The target is a universal stress protein family protein from Anaerotignum.

Target sequence: MITEKKEKVLVLATAQKNALRLIDYGFSLALANDGELHILHVQKGTSVFDGKDTLKRLQELIDYGSRLGACIHVQCDNDVAGCVGGFIEKEEITRVILGEAPLSKEEKALGEWDRIVEVIPETVRLHVVVKEEIQLHRMII

Starting nanobody, numbered sequentially along the chain: DVQLVESGGGLVQPGGSLRLSCAASESIVSTSNMAWYRQGPGEQRELVAVITPEDNIGYADSVKGRFTISRDNAKNMVYLLMSNLRPEDTAVYYCNRVGYDPWGQGTQVTVSS

Co-folded model of the target and the binder:
């Protein structure tokens, strides 16, 4: 008999400046809910070596996440949103931590942030971490 | 805008107890993930305890069973009761909303014989 659902907190991290804040927030939720902390980085292309400066930033994420006891996942996929969605379902993720929408016109035009939000199941709590405030988005069916 | 003032630190013998207090200048304790952090000499700041608006509570392994976080929403206060203190608990302790950059001055806890 399954009587309790274990929390599995997923931080969607990229090699960017606010990733450590995302990890800190995910860690606090995992601790507060006696759950697991997972960090996922999806690299476009077929290799993490496709972005030269990305390797240094990825190592920093791995080092930080490992110190906190996180399960760290790195995958290569040109369909980032599809990869994220599959990961959430396969690993039975219960909460997703995502950074704020991109500010650049080029990144907004690509729509990747929006596609990622769309693949998150309604049963999964989405937390969007912003510079001065953390916003809770509930997806209700 | 919001000020968080930590107090209650001091010098204590190993095995002793202290209660830290955190006063918030605005009504944010009931709606925020509130946490205690500590930073020892030459170390990085680490989270030691967290309490959510739903009263879910988590502790770092290093303090589990010895520290207790609590809050009083009516007074905008967060507390950390520290028991069975050890020399390695010596640090400056900070209270903050999780994810908030500005930090208070903290309160010094020193555990020595």
């Amino acid at each position: 008999m399954i009587t309790e659902k274990k929390e599995k907190v997923l931080v969607l991290a990229t090699a960017q400046k606010n990733a450590l804040r995302l990890i800190d927030y995910g860690f606090s939720l995992a601790l507060a809910n006696d759950g697991e902390l997972h960090i996922l980085h999806v690299q476009k292309g077929t290799s993490v070596f496709d972005g030269k400066d990305t390797l240094k930033r990825l190592q920093e994420l791995i080092d930080y996440g490992s110190r906190l006891g996180a399960c760290i996942h790195v995958q290569c996929d040109n369909d980032v949103a599809g990869c994220v969605g599959g990961f959430i379902e396969k690993e039975e993720i219960t909460r997703v931590i995502l950074g704020e929408a991109p500010l650049s016109k080029e990144e907004k035009a690509l729509g990747e942030w929006d596609r990622i939000v769309e693949v998150i199941p309604e049963t999964v709590r989405l937390h969007v971490v912003v510079k001065e405030e953390i916003q809770l988005h509930r997806m209700i069916i | 805008d919001v000020q968080l003032v930590e107090s209650g630190g001091g010098l204590v013998q190993p095995g002793g107890s202290l209660r830290l207090s955190c006063a918030a200048s605005e009504s944010i304790v009931s709606t925020s993930n509130m946490a205690w952090y500590r930073q020892g000499p030459g170390e990085q700041r680490e989270l030691v305890a967290v309490i959510t608006p739903e009263d879910n509570i988590g502790y770092a392994d290093s303090v589990k069973g010895r520290f207790t976080i609590s809050r009083d929403n009516a007074k905008n206060m967060v507390y950390l009761l520290m028991s069975n203190l050890r020399p390695e608990d010596t640090a400056v302790y900070y209270c903050n909303r999780v994810g908030y950059d500005p930090w208070g001055q903290g309160t010094q806890v020193t555990v020595s014989s």

All structures and outcomes here come from computation, and none has been measured in an experiment.

Q: In the starting nanobody, CDR2 Ile57 grazes target Ala32, and the backbone of CDR3 Gly99 hydrogen-bonds to target Arg21. What do p.Ile57Leu and p.Gly99Lys do?

A: Predicted binding is greatly reduced, so the starting design remains the reference, the best so far. The variant cannot be placed reliably on the target. A lysine beside target Arg21 may suffer charge repulsion, though the two substitutions are not separated.

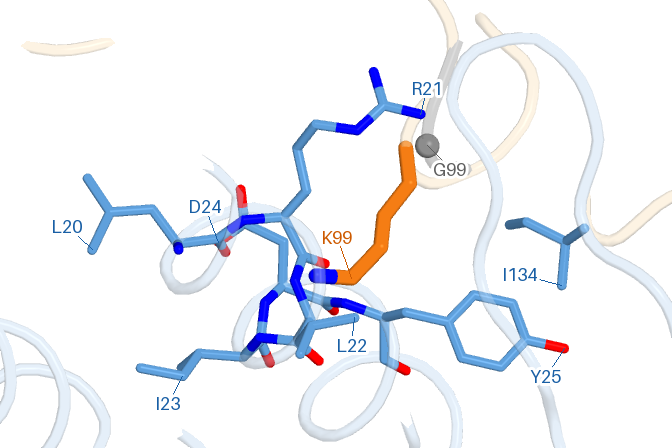
Binder p.Gly99Lys overlaid on the reference pose near target Arg21, Asp24 and Tyr25, with the old side chain gray, the new one orange and target residues blue. Each close-up shows one of several predicted models, with close polar atoms joined by dashes; the description keeps to bonds found in a majority of the models.

Q: CDR1 Asn33 lightly touches target Tyr25, Ser28 and Leu29, while CDR3 Asp101 has no stable partner. How does the binder fare with p.Asn33Arg and p.Asp101Gln?

A: It is a much poorer predicted binder. No dependable pose emerges, so there are no new contacts to explain why.

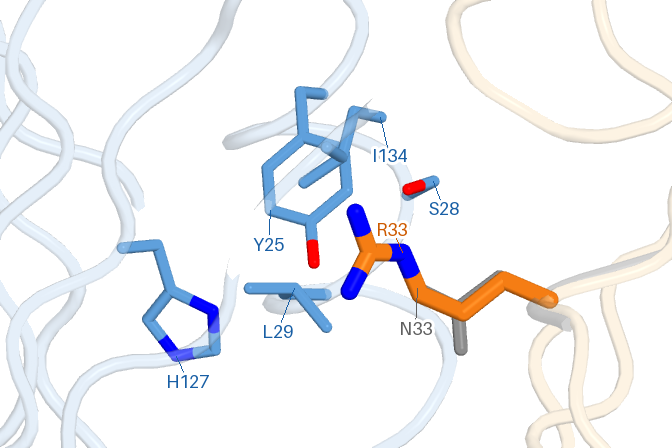
Binder p.Asn33Arg overlaid on the reference pose near target Tyr25, Ser28 and Leu29.

Q: CDR1 Val29 makes no lasting contact, and CDR2 Asn56 rests against target Ala32 and hydrogen-bonds to target Asn33. What follows from p.Val29Asp and p.Asn56Lys?

A: Predicted binding is improved, and both substitutions enter the reference. The pose shifts: Lys56 stays against target Ala32 without the old hydrogen bond, and binder Tyr100 and Pro102 now meet target Glu133. The gain may come from this new seating.

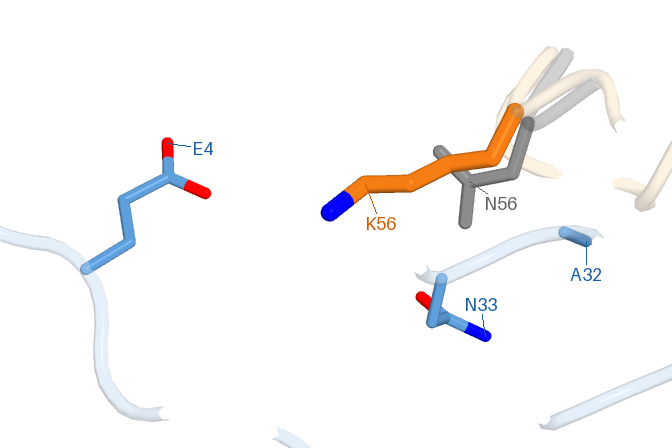
Binder p.Asn56Lys with target Glu4, Ala32 and Asn33.

Q: What about p.Ser30Asp, at a CDR1 position with no regular contact, together with p.Gly99Ala, where the binder backbone bonds to target Arg21?

A: The predicted effect is positive, and both are carried forward. Asp30 finds no partner, Ala99 keeps the backbone bond, and binder Pro102 leaves target Glu133. Alanine is less flexible than glycine and may steady CDR3.

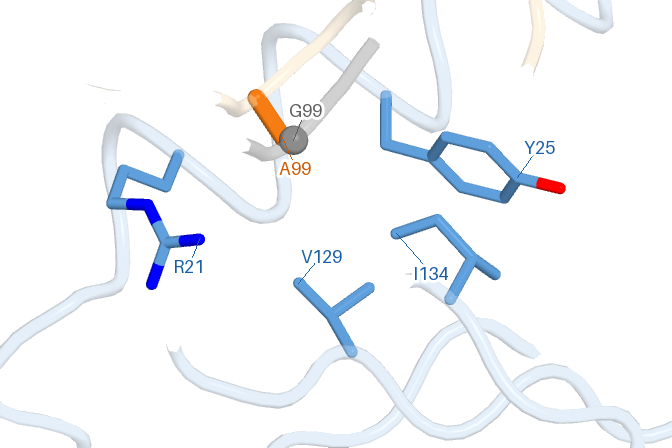
Binder p.Gly99Ala with target Arg21, Tyr25, Val129 and Ile134.

Q: CDR1 Ser32 has no consistent contact, and binder Ile57 only brushes target Ala32. How do p.Ser32Asp and p.Ile57Gln compare?

A: This is a better predicted binder and becomes the reference. Asp32 stays free and Gln57 just reaches target Leu31, but the pose moves. Binder Asn33 settles against target Ser28, and framework Glu46 gains packing with target Tyr64 and a salt bridge to target Arg67. These gains plausibly outweigh the loss of binder Val50's contact with target Ala32 and of a salt bridge from binder Asp101 to target Arg21.

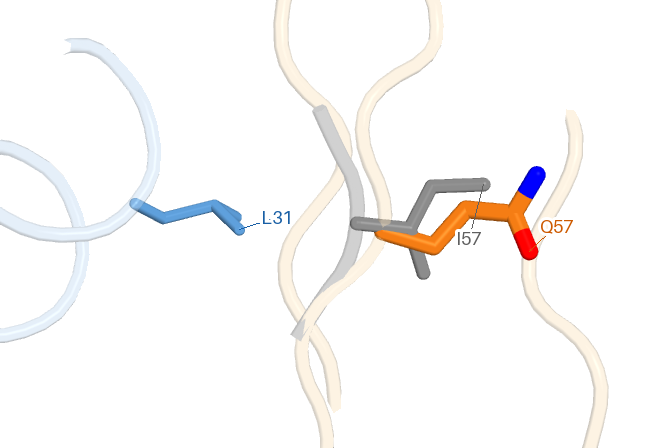
Binder p.Ile57Gln beside target Leu31, with the earlier binder overlaid on the new pose.

Q: Binder Lys56 now lies against target Leu31, hydrogen-bonds to the Ala32 backbone and forms a salt bridge with Asp34. CDR3 Val98 contacts target Asp24 and Ser28. What happens with p.Lys56Asn and p.Val98Thr?

A: Predicted binding is sharply reduced, and the pose becomes uncertain. Asparagine lacks the charge for a salt bridge, and threonine puts a hydroxyl where valine has a methyl group. Either could be responsible.

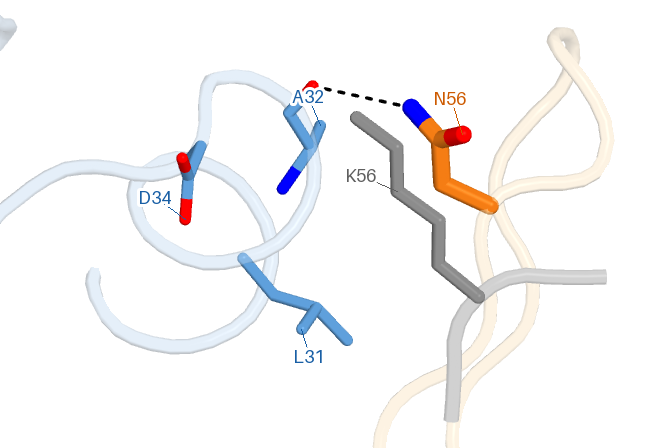
Binder p.Lys56Asn with target Leu31, Ala32 and Asp34.

Q: Binder Asn33 both touches and hydrogen-bonds to target Ser28, while binder Asp101 skims target Glu132. What is the effect of p.Asn33Thr and p.Asp101Tyr?

A: The predicted effect is negative. Thr33 keeps the packing without the bond, and Tyr101 lies against target Arg21 and Glu132. Binder Val98 gains target Tyr25, but binder Val50 loses target Ser28. Fitting the large ring may disturb the interface elsewhere.

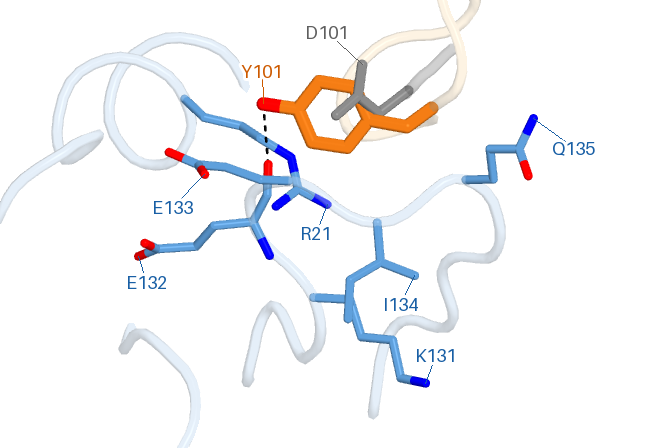
Binder p.Asp101Tyr with target Arg21 and Lys131 through Gln135.

Q: Binder Gln57 grazes target Leu31, and binder Ala99 holds target Arg21 through its backbone. Where do p.Gln57Thr and p.Ala99Gly lead?

A: They give a far poorer predicted binder. Both positions keep their contacts, yet binder Leu47 loses target Leu68 and binder Val98 loses target Ser28. This would fit glycine loosening CDR3.

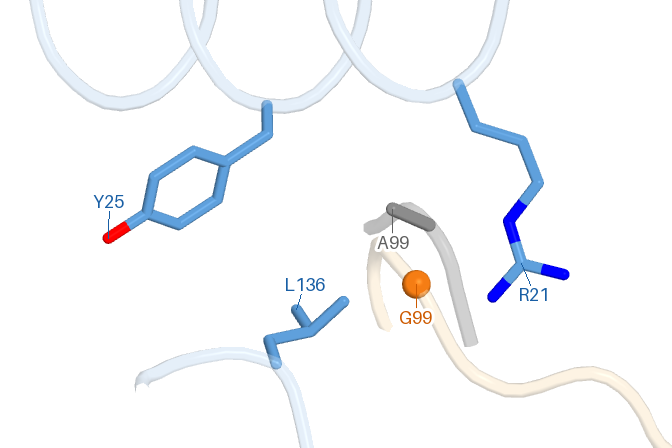
Binder p.Ala99Gly with target Arg21, Tyr25 and Leu136.

Q: Suppose p.Gln57Leu, at that same light contact with target Leu31, comes with p.Arg97Lys, at a CDR3 position without a stable target partner. What then?

A: Predicted binding is reduced. Leu57 still hardly reaches target Leu31, and Lys97 stays unengaged. Binder Lys56 gains packing with target Ala32 and binder Asp101 pairs with target Arg21, while binder Leu47 loses target Leu68. These mixed changes offer no clear explanation.

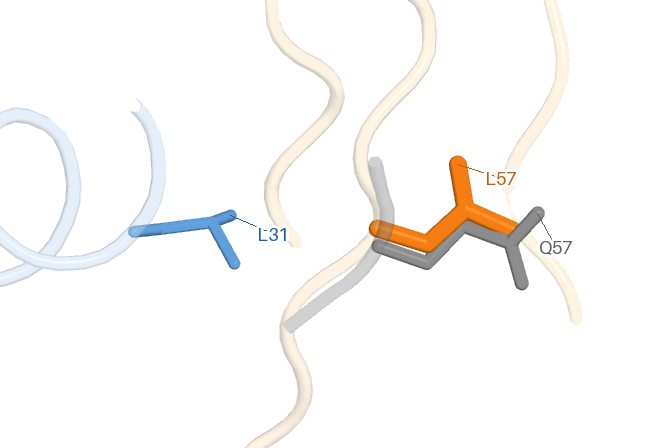
Binder p.Gln57Leu beside target Leu31.

Q: Binder Lys56 engages target Leu31, Ala32 and Asp34, and binder Val98 sits on target Asp24 and Ser28. What do p.Lys56Trp and p.Val98Gln bring?

A: The predicted effect is strongly negative, with no trustworthy pose. Tryptophan cannot supply lysine's charge, and glutamine is longer and more polar than valine, so both sites may suffer.

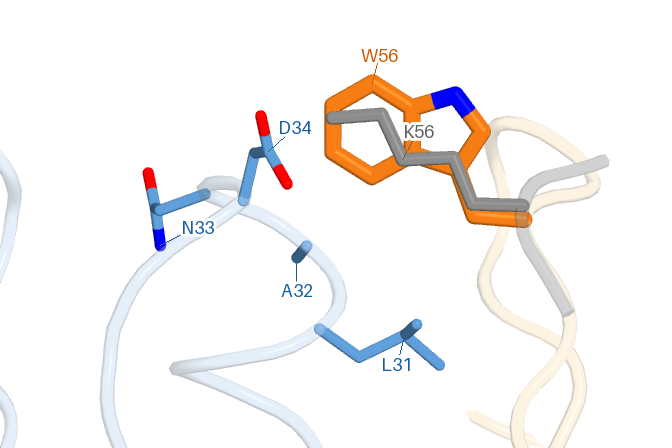
Binder p.Lys56Trp with target Leu31 through Asp34.

Q: What of p.Lys56Arg, at the salt bridge to target Asp34, combined with p.Ala99Tyr, at the backbone bond to target Arg21?

A: The variant is a poorer predicted binder. Arg56 retains target Leu31 but loses both polar links, suggesting that positive charge alone is not enough. Tyr99 reaches target Val129 but gives up the backbone bond. A new salt bridge from binder Asp101 to target Arg21 apparently does not compensate.

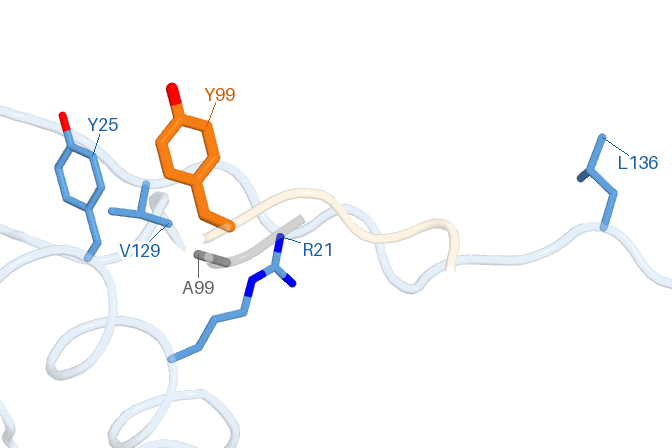
Binder p.Ala99Tyr with target Arg21, Tyr25, Val129 and Leu136.

Q: In CDR3, Val98 touches target Asp24 and Ser28, and Pro102 has no persistent contact. How do p.Val98Ile and p.Pro102Val perform?

A: Predicted binding is essentially unchanged, and the reference stays. Ile98 adds target Tyr25, while Val102 remains free. Binder Asp101 meets target Arg21, and binder Asn33 loses its bond to target Ser28. Position 98 seems to have room for a slightly larger hydrophobic side chain.

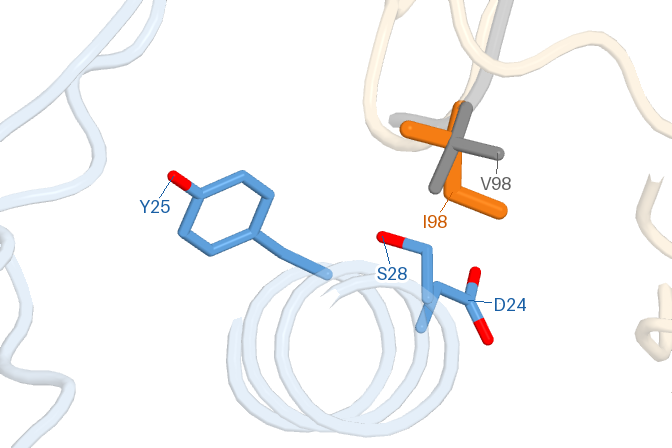
Binder p.Val98Ile with target Asp24, Tyr25 and Ser28.

Q: Binder Asn33 and Ala99 hydrogen-bond to target Ser28 and Arg21, respectively. What comes of p.Asn33Asp and p.Ala99Ile?

A: The predicted effect is about neutral, so neither is kept. Both hydrogen bonds survive, Ile99 adds packing with target Arg21 and Tyr25, and binder Asp101 forms a salt bridge to that arginine. Bulk at position 99 appears tolerable when the backbone bond is preserved.

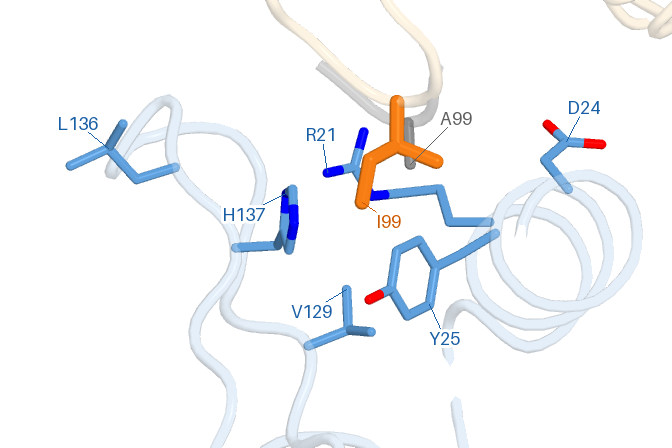
Binder p.Ala99Ile with target Arg21, Asp24 and Tyr25.

Q: In CDR2, Val50 nestles against target Phe27, Ser28 and Leu31, and Gly58 skims target Phe27 and Leu31. What happens with p.Val50Leu and p.Gly58Asn?

A: Predicted binding is greatly reduced, and no convincing pose is found. Both substitutions add volume against the same stretch of target helix, so crowding is a likely cause.

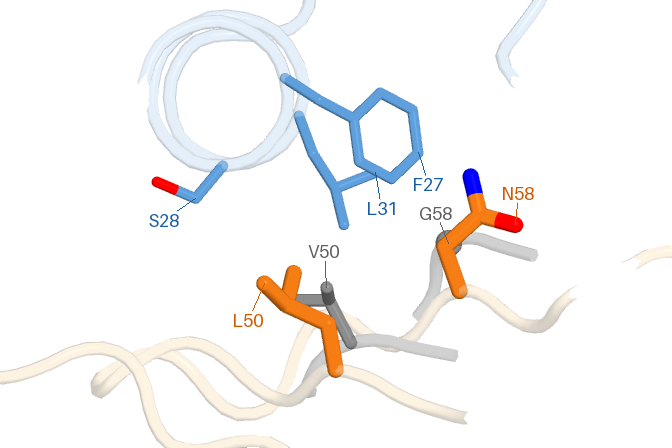
Binder p.Val50Leu and p.Gly58Asn with target Phe27, Ser28 and Leu31.

Q: Binder Asp29 has no lasting partner, and binder Gln57 brushes target Leu31. What do p.Asp29Val and p.Gln57Thr do?

A: They leave predicted binding about unchanged and are not adopted. Their own contacts stay the same, while binder Tyr37, Lys56 and Asp101 add contacts with target Asp24, Ala32 and Arg21, respectively. This hints that p.Asn56Lys mattered more than p.Val29Asp in their shared gain, and p.Ala99Gly more than p.Gln57Thr in their shared loss.

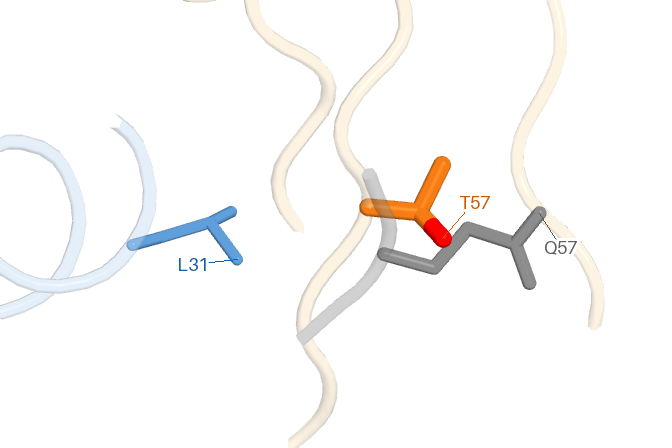
Binder p.Gln57Thr beside target Leu31.

Q: CDR2 Thr52 rests on target Leu31 and Ala32, which binder Lys56 engages along with target Asp34. How does the design respond to p.Thr52Gln and p.Lys56Ile?

A: It becomes a much poorer predicted binder. Gln52 keeps its packing and adds a bond to the target Ser28 backbone, and binder Tyr37 bonds to target Asp24. However, Ile56 retains only target Leu31, and framework Asp61 loses packing with target Arg67. Losing lysine's polar links may be the main cost.

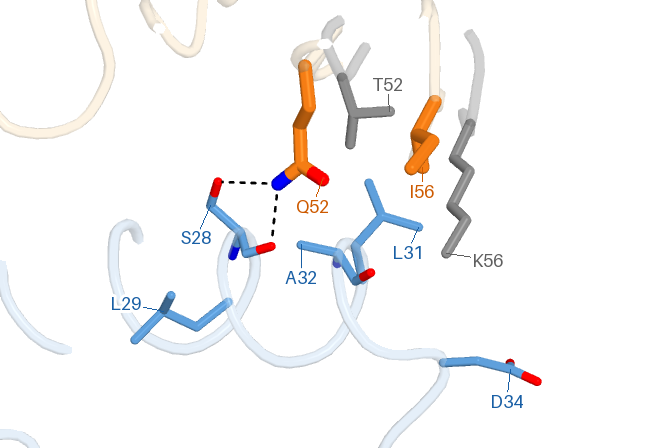
Binder p.Thr52Gln and p.Lys56Ile with target Ser28, Leu31, Ala32 and Asp34.

Q: Binder Asn33 bonds to target Ser28, and binder Val50 contacts target Phe27, Ser28 and Leu31. What results from p.Asn33Lys and p.Val50Ala?

A: Predicted binding is roughly unchanged, and the reference stands. Lys33 lies along target Ser28 and Leu29 without the hydrogen bond, and Ala50 keeps only target Phe27. Binder Lys56 gains packing with target Ala32, while binder Leu47 loses target Leu68. The longer side chain at 33 may offset the shorter one at 50.

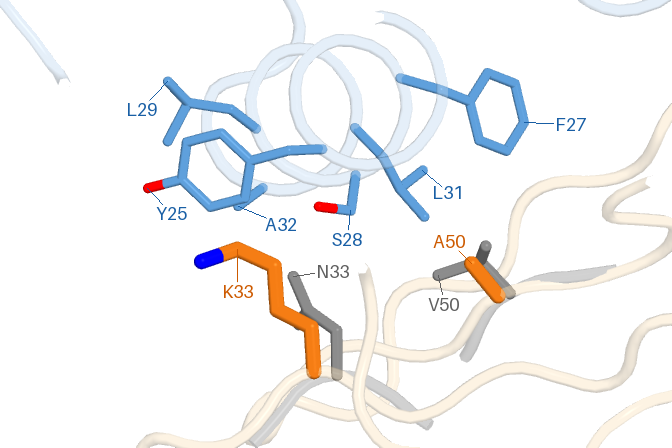
Binder p.Val50Ala and p.Asn33Lys with target Phe27, Ser28, Leu29 and Leu31.

The best design overall comes from the fifth trial and carries p.Val29Asp, p.Ser30Asp, p.Ser32Asp, p.Asn56Lys, p.Ile57Gln and p.Gly99Ala. It is a far better predicted binder than the start, with moderate confidence in its modelled interface.

Final sequence: DVQLVESGGGLVQPGGSLRLSCAASESIDDTDNMAWYRQGPGEQRELVAVITPEDKQGYADSVKGRFTISRDNAKNMVYLLMSNLRPEDTAVYYCNRVAYDPWGQGTQVTVSS

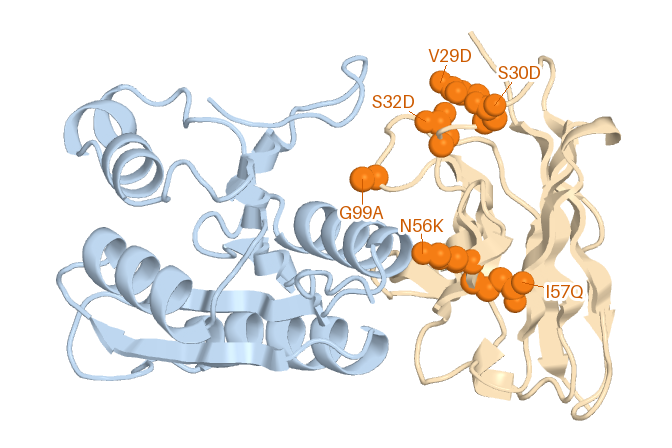
The whole final complex, with the target pale blue, the binder pale orange and side chains that differ from the start as orange spheres.

The predictions favor a binder that covers the target's helical face from Arg21 to Ala32 with modestly sized side chains, as binder Leu47, Val50, Thr52 and Val98 do. Framework Glu46, Leu47 and Asp61 extend the interface to target Tyr64, Arg67 and Leu68, with the acidic Glu46 pairing with the arginine. Lysine is favored at binder position 56, where it combines packing, a hydrogen bond and a salt bridge to target Asp34. Every variant replacing it is a poorer predicted binder, although each also carries a second substitution.

In CDR3, the predictions favor valine or isoleucine at 98, and alanine or isoleucine at 99 with the backbone bond to target Arg21 intact. Binder position 33 accepts asparagine, aspartate or lysine against target Ser28 in the combinations tried. They argue against polar residues at 98, against glycine, lysine or tyrosine at 99, and against enlarging 50 and 58 together.